Designing a minibinder against a DUF4265 domain-containing protein from Actinomycetes

Target sequence: MSEADSGTGANEQFVKVVFELQQDDDGWPPVGREGLWAVPVTADTVRLDNTPWFARNVASGDLFRVHRSEDGQLVADERLEWSGNCTIRIIPFADGALGGSRQRVLDLFAPLGVTGEGLQQFGMVALDVPPDADLAAVKRQLRDGARDGWWDYEEGCVGDAWLEAEPQDRDV

Starting binder sequence: MKIVSKRFRELRQEVIKKAFGSKRRIKLSREELSALLNVLGMQLEDDEEEVEVEIGGETYEFEVERR

Here is the predicted structure of the unmutated complex.
């Protein structure tokens, strides 16, 4: 059994980094900031250790430049390096076969090497898809669930390999 | 995928309306409020019983539900 070992005896120093968010025409995201955990790399750079709920084109493991605000908070500036991880966000439907269960969503993706976390207050799941996952299989599962009325989803941060992956067995 | 994105946006708006609605004073368990604040880069202190948060351009007051 893994303790998630975020508290392993070799704990790294974790800092909270604020991402300032811009709303789109639909008023999303509904908040102006998001806090993500990160590990300092240099005096003004951090590596994210958290999958975003709202920030776009941001993924766990990304390297970011930061600055300290007047309040003493670390604030994200530009991304210096993409980790290769994809960020996928899912809203499971309450009237779908999974009954809106965020844990059941996580359970379905775990065998594919995908990790994630549920956010109860917004009824969402954020998935972290590593670059060595079978991206076609992940995309197929996403599309199948959406087709079957289990959930809706968005691609928060993806790269060329994801875009080029072709899911098999689309309409069997 | 564009179609999925459009529905996702509509669903997200419904989630906010359902979760917060027109109320400006909302009671949550300490665990629920802490989880919400952590998402926003905040932390609920042990002795805090209420916090103001801006959501969708509106200010909400969250109170810790008594247990």
């Amino acid at each position: 059994m893994s303790e998630a070992d975020s508290g392993t005896g070799a704990n790294e120093q974790f800092v909270k980094v604020v991402f300032e968010l811009q709303q789109d025409d639909d008023g999303w995201p509904p908040v102006g900031r998001e806090g993500l955990w990160a590990v300092p790399v240099t005096a003004d750079t951090v590596r994210l250790d958290n999958t975003p709920w709202f920030a776009r084109n941001v993924a766990s493991g990304d390297l970011f430049r930061v600055h300290r605000s007047e309040d003493g908070q670390l604030v994200a500036d530009e991304r210096l390096e993409w980790s290769g991880n994809c960020t996928i966000r899912i809203i499971p439907f309450a009237d779908g076969a999974l009954g809106g269960s965020r844990q059941r969503v996580l359970d379905l993706f775990a065998p594919l090497g995908v990790t994630g976390e549920g956010l109860q207050q917004f009824g969402m799941v954020a998935l972290d898809v590593p670059p060595d996952a079978d991206l076609a299989a992940v995309k197929r599962q996403l599309r199948d669930g959406a087709r079957d009325g289990w959930w809706d989803y968005e691609e928060g941060c993806v790269g060329d390999a994801w875009l080029e992956a072709e899911p098999q067995d689309r309409d069997v | 995928m564009k179609i999925v994105s459009k529905r996702f946006r509509e669903l997200r708006q419904e989630v906010i309306k359902k979760a917060f609605g027109s109320k400006r004073r909302i009671k949550l368990s300490r665990e629920e409020l802490s989880a919400l604040l952590n998402v926003l880069g905040m932390q609920l202190e042990d002795d805090e019983e209420e916090v103001e948060v801006e959501i969708g351009g509106e200010t909400y007051e969250f109170e810790v539900e008594r247990r």

Every structure and binding effect described here was predicted by computation, not measured.

Trial 1, Arg7→Glu + Leu36→Pro, ranked worse than the starting binder. Arg7, in the binder's first helix, had rested against the target's Phe93, and Leu36, in the second, against the target's Phe122. The variant could not be placed confidently. Either the charge reversal or a helix-disrupting proline may have been responsible.

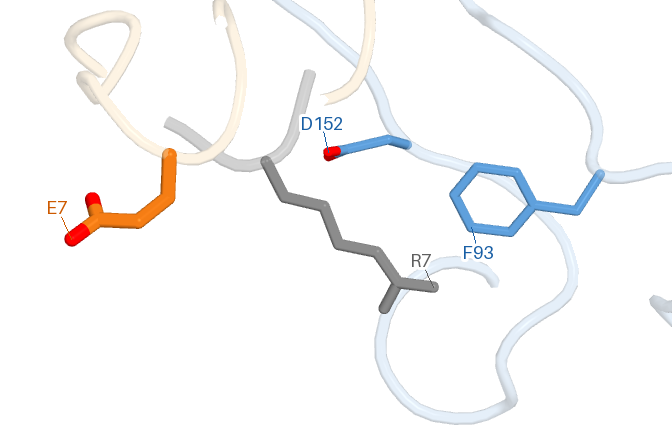
Arg7→Glu near the target's Phe93 and Asp152, with the old side chain gray, the new one orange and target residues blue. Throughout, dashed lines are the polar contacts of just the one model drawn; some don't hold up in repeat predictions, and the text doesn't count them.

Trial 2 combined Val4→Ile + Phe20→Leu + Leu40→Glu and also ranked worse. Val4 had made no lasting contact, whereas Phe20 had touched the target's Phe122 and Leu40 the target's Val31. Shrinking one hydrophobic side chain and charging another may have weakened both contacts, but no reliable pose emerged.

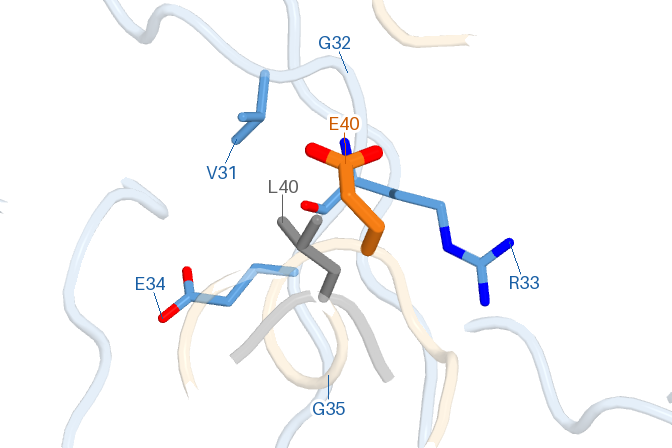
Leu40→Glu beside target residues Val31 to Gly35, with the variant overlaid on the earlier design's pose.

With Val15→Asn + Val39→Ile + Glu54→Lys, trial 3 ranked about the same. Asn15, in the first helix, stayed against the target's Phe122 and added a hydrogen bond to its backbone. Ile39, in the second helix, kept valine's contacts and also reached that ring. Strand position 54 remained peripheral. Lost contacts at the binder's Phe20 and Leu40 may have offset the gains.

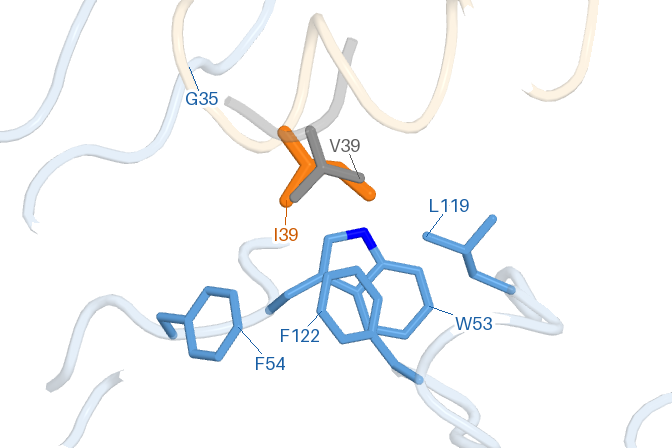
Val39→Ile among the target's Gly35, Trp53, Leu119 and Phe122.

Trial 4, Lys2→Pro + Val15→Asn + Val39→Ile, ranked better and became the parent sequence. Asn15 hydrogen-bonded to the target backbone at Phe122 and Gly123, and Ile39 again reached the target's Phe122. In the binder's N-terminal loop, Pro2 touched the target's Val158, which lysine had not, and Ile3 gained backbone bonding with the target's Glu155. The difference from trial 3 lay in adding proline, which may have steadied the loop, and in keeping Glu54.

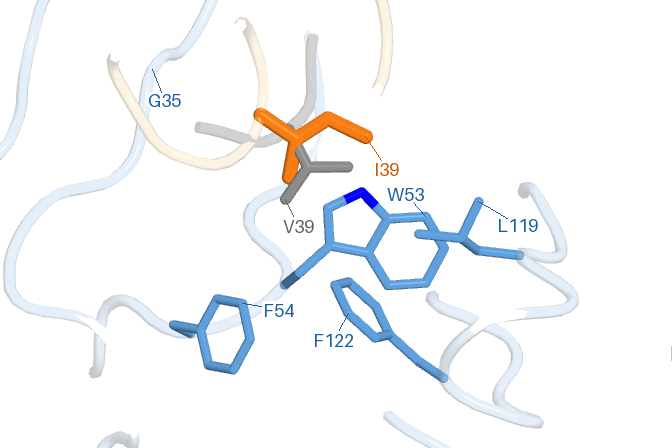
Val39→Ile with the target's Trp53, Phe54, Leu119 and Phe122 around it.

Arg7→Lys + Ile39→Tyr ranked far worse in trial 5. In the parent sequence, Arg7 formed a salt bridge with the target's Asp152, and Ile39 fitted against the target's Trp53 and Phe122. Lysine preserved the charge, while tyrosine added considerable bulk, so crowding was a plausible cause, though the model gave no trustworthy pose to confirm it.

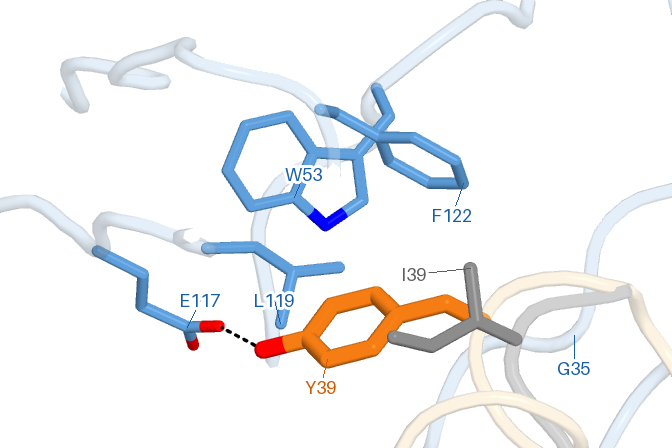
Ile39→Tyr near the target's Trp53, Glu117, Leu119 and Phe122.

Trial 6 introduced Arg7→Gln + Asn15→Gln and ranked worse. Neutral Gln7 only grazed the target's Asp152, losing the salt bridge. Gln15, longer than asparagine by a methylene group, lay against the target's Ile91 and gave up the hydrogen bonds to the target's Phe122 and Gly123. Either loss could have mattered.

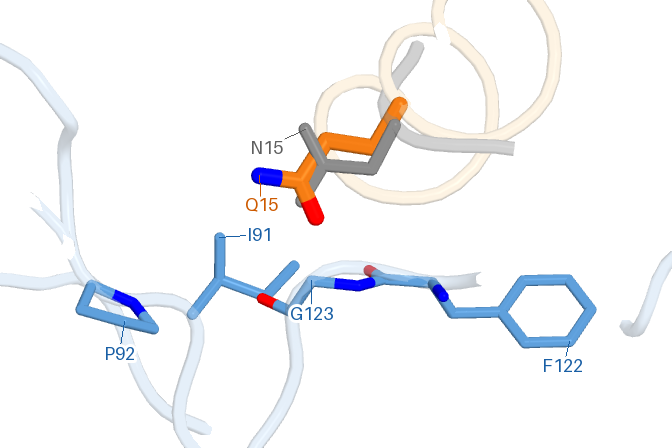
Asn15→Gln near the target's Ile91, Phe122 and Gly123.

In trial 7, Met1→Leu + Arg9→Trp + Asn15→Gln likewise ranked worse. Met1 had been marginal to the interface, but Arg9, in the first helix, had formed salt bridges with the target's Asp24 and Asp26, which tryptophan cannot do. Glutamine again displaced the hydrogen-bonding Asn15. The pose was too uncertain to separate these effects.

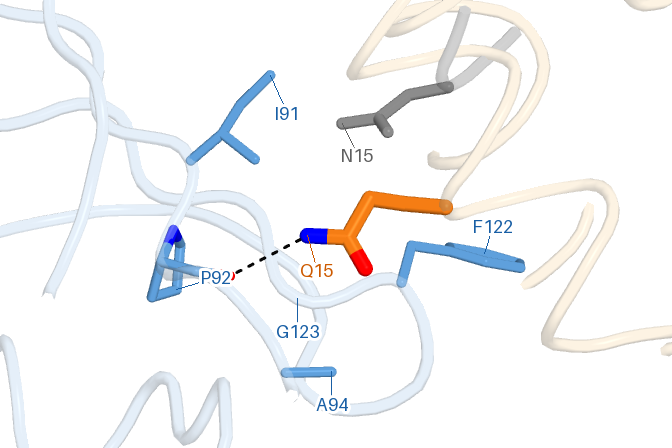
Asn15→Gln beside the target's Ile91, Ala94, Phe122 and Gly123.

Trial 8, Ile3→Tyr + Arg12→Phe, ranked far better and became the parent sequence. Arg12, in the first helix, had formed a salt bridge with the target's Glu154, but sat among hydrophobic residues and near the like charge of the target's Arg89. Phe12 nestled against the target's Trp28, Pro30, Phe54, Phe122 and Met124. An aromatic ring probably suited this pocket better than a charge, which is costly to bury. Tyr3 kept a backbone bond to the target's Glu155 but lost isoleucine's packing, and its contribution was not isolated.

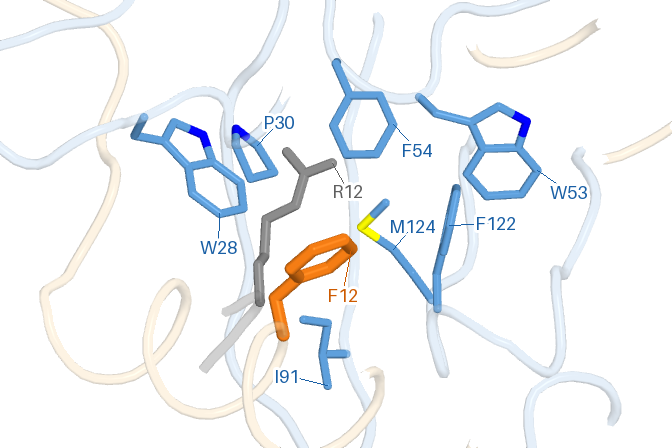
Arg12→Phe among the target's Trp28, Pro30, Phe54, Phe122 and Met124.

Phe8→Tyr + Gly56→Val left the ranking essentially unchanged in trial 9. In the first helix, Tyr8 kept most of phenylalanine's contacts, including the target's Trp28, Ile91 and Tyr153, but lost the target's Met124 and a backbone bond to its Asp152. In a binder loop, Val56 preserved glycine's backbone bond to the target's Pro30 and added packing there, without apparent benefit.

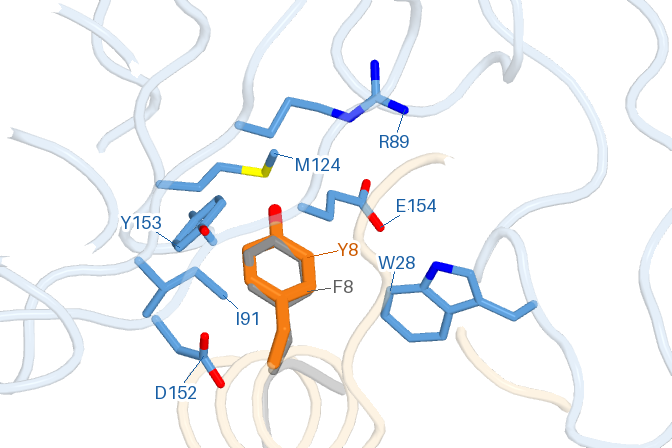
Phe8→Tyr among the target's Trp28, Arg89, Ile91 and Tyr153.

Trial 10, Pro2→Lys + Phe12→Arg, ranked far worse. Lys2 engaged the target's Glu155, which proline had only brushed. Arg12 recovered its salt bridge with the target's Glu154 but lost the ring's contacts with the target's Pro30, Phe54 and Phe122. Since Tyr3 was still present, this supported Phe12 as the main source of the gain in trial 8, although losing Pro2 may also have hurt.

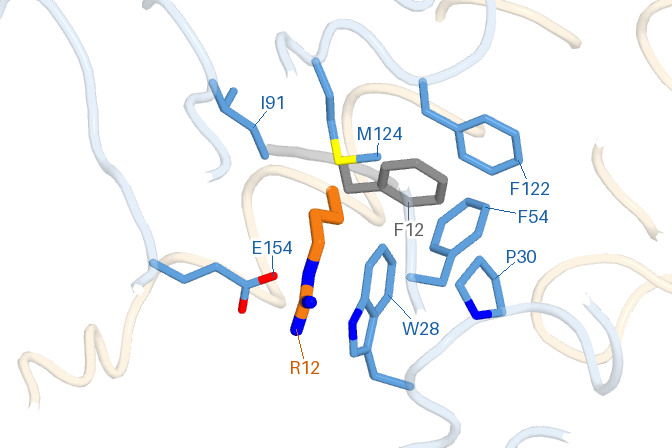
Phe12→Arg near the target's Trp28, Phe54, Phe122 and Glu154.

Leu40→Pro + Glu54→Lys, in trial 11, also ranked far worse. Pro40 abandoned leucine's contact with the target's Val31 and may have distorted the end of the second helix. Position 54 stayed at the fringe with either charge, making proline the likelier cause.

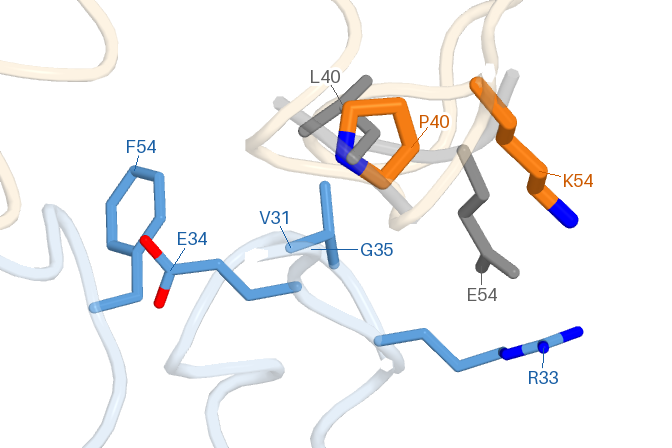
Leu40→Pro + Glu54→Lys near the target's Val31, Arg33 and Glu34.

Trial 12 paired Arg7→Gly + Leu40→Glu and ranked far worse. Gly7 lost arginine's packing on the target's Phe93, and glycine tends to destabilize helices. Glu40 still touched the target's Val31 but put a charge against that hydrophobic side chain, while the binder's Ile55 lost contact with it.

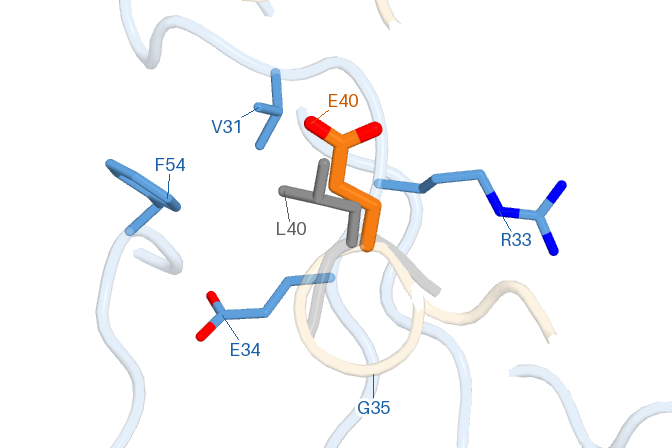
Leu40→Glu beside the target's Val31, Arg33 and Glu34.

With Phe12→Leu + Ile39→Val, trial 13 ranked worse. Leu12 remained in the hydrophobic pocket and touched the target's Ile91, but no longer reached its Phe54 or Met124. Val39 fell short of the target's Phe122. Both substitutions shrank a side chain, suggesting that these sites needed volume as well as hydrophobicity.

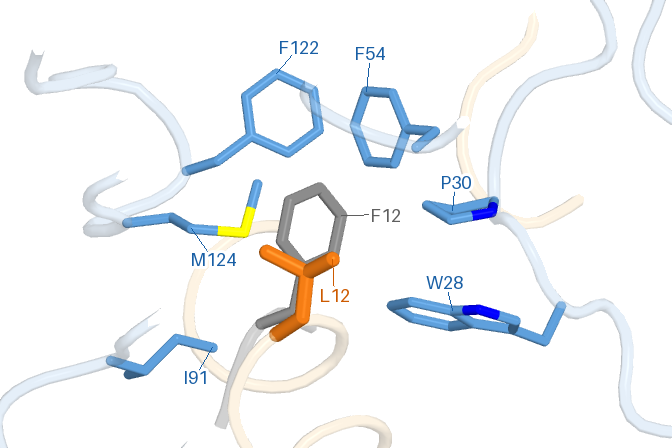
Phe12→Leu among the target's Trp28, Pro30, Phe54, Ile91 and Phe122.

Trial 14, Pro2→Asn + Phe8→Tyr, ranked level with the parent sequence. Asn2, like proline, only skimmed the target. Tyr8 held on to the target's Trp28, Ile91 and Tyr153 while losing its Arg89, Ile90 and Met124. As in trial 9, the added hydroxyl seemed tolerated but unhelpful, and proline now appeared dispensable at position 2.

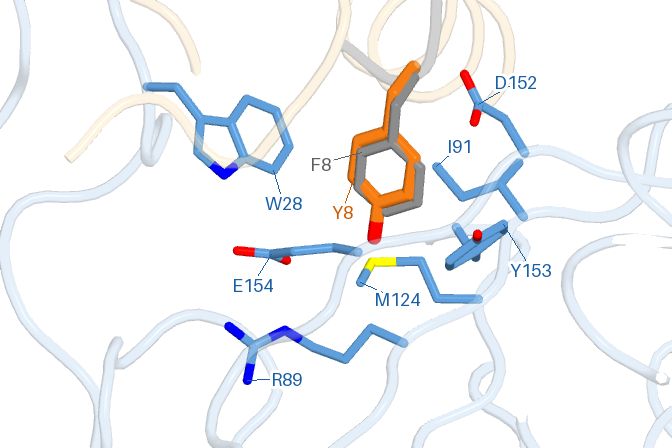
Phe8→Tyr near the target's Trp28, Ile91, Met124 and Tyr153.

Val4→Ala + Asn38→Ser ranked better in trial 15 and became the parent sequence. Ala4 kept valine's contact with the target's Trp28 and added a backbone hydrogen bond to its Glu154. The binder's neighboring Pro2 and Tyr3 also gained contacts, suggesting that the smaller side chain let the loop settle closer. In the second helix, Ser38 hydrogen-bonded to the target's Lys16 through both side chain and backbone, where asparagine had made only glancing contact. Either substitution could have supplied the gain.

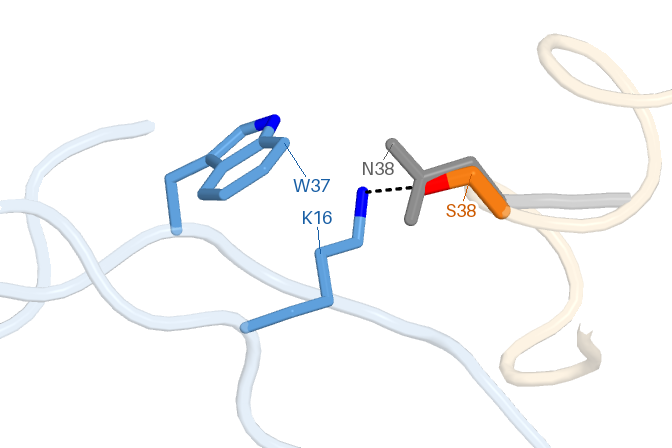
Asn38→Ser beside the target's Lys16 and Trp37.

Trial 16, Ser22→Pro + Glu48→Gln + Glu49→Lys, made no appreciable difference to the ranking. All three positions lay in binder loops and had no persistent contact with the target before or after, which probably explained their tolerance.

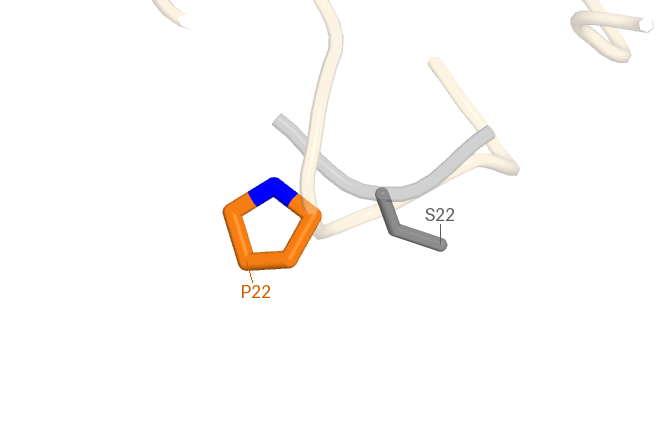
Ser22→Pro, with no target residue close enough to be drawn.

The best design came from trial 15. It carried Lys2→Pro + Ile3→Tyr + Val4→Ala + Arg12→Phe + Val15→Asn + Asn38→Ser + Val39→Ile and ranked far better than the starting binder, with a confidently predicted interface.

Final binder sequence: MPYASKRFRELFQENIKKAFGSKRRIKLSREELSALLSILGMQLEDDEEEVEVEIGGETYEFEVERR

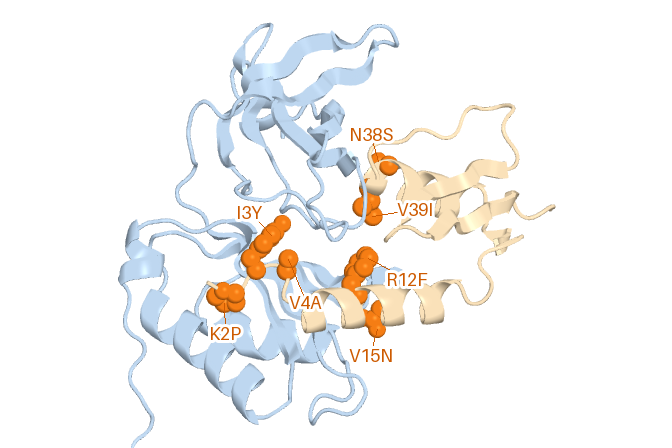
The final complex, with the target pale blue, the binder pale orange and side chains that differ from the start shown as orange spheres.

Against this target, the predictions favored an aromatic core on the binder's first helix: phenylalanine or tyrosine at position 8, against the target's Trp28, Ile91 and Tyr153, and phenylalanine at position 12, filling the pocket beside the target's Phe54 and Phe122. They also favored medium-sized aliphatic residues on the second helix, with Ile39 against the target's Phe122 and Leu40 against its Val31.

Around this core, the preferred designs used short polar side chains, Asn15 for the target backbone at Phe122 and Ser38 for the target's Lys16. They kept Arg7 by the target's Phe93 and Arg9 by its Asp24 and Asp26, and a small Ala4 accompanied backbone bonding to the target's Glu154 and Glu155.

The predictions disfavored variants with arginine or leucine at binder position 12, glutamine at 15, tyrosine at 39, glutamate at 40, proline in the second helix, or a replacement for Arg7 or Arg9. Because every substitution was tried in combination, these preferences remained inferences, with the best support for an aromatic ring at position 12.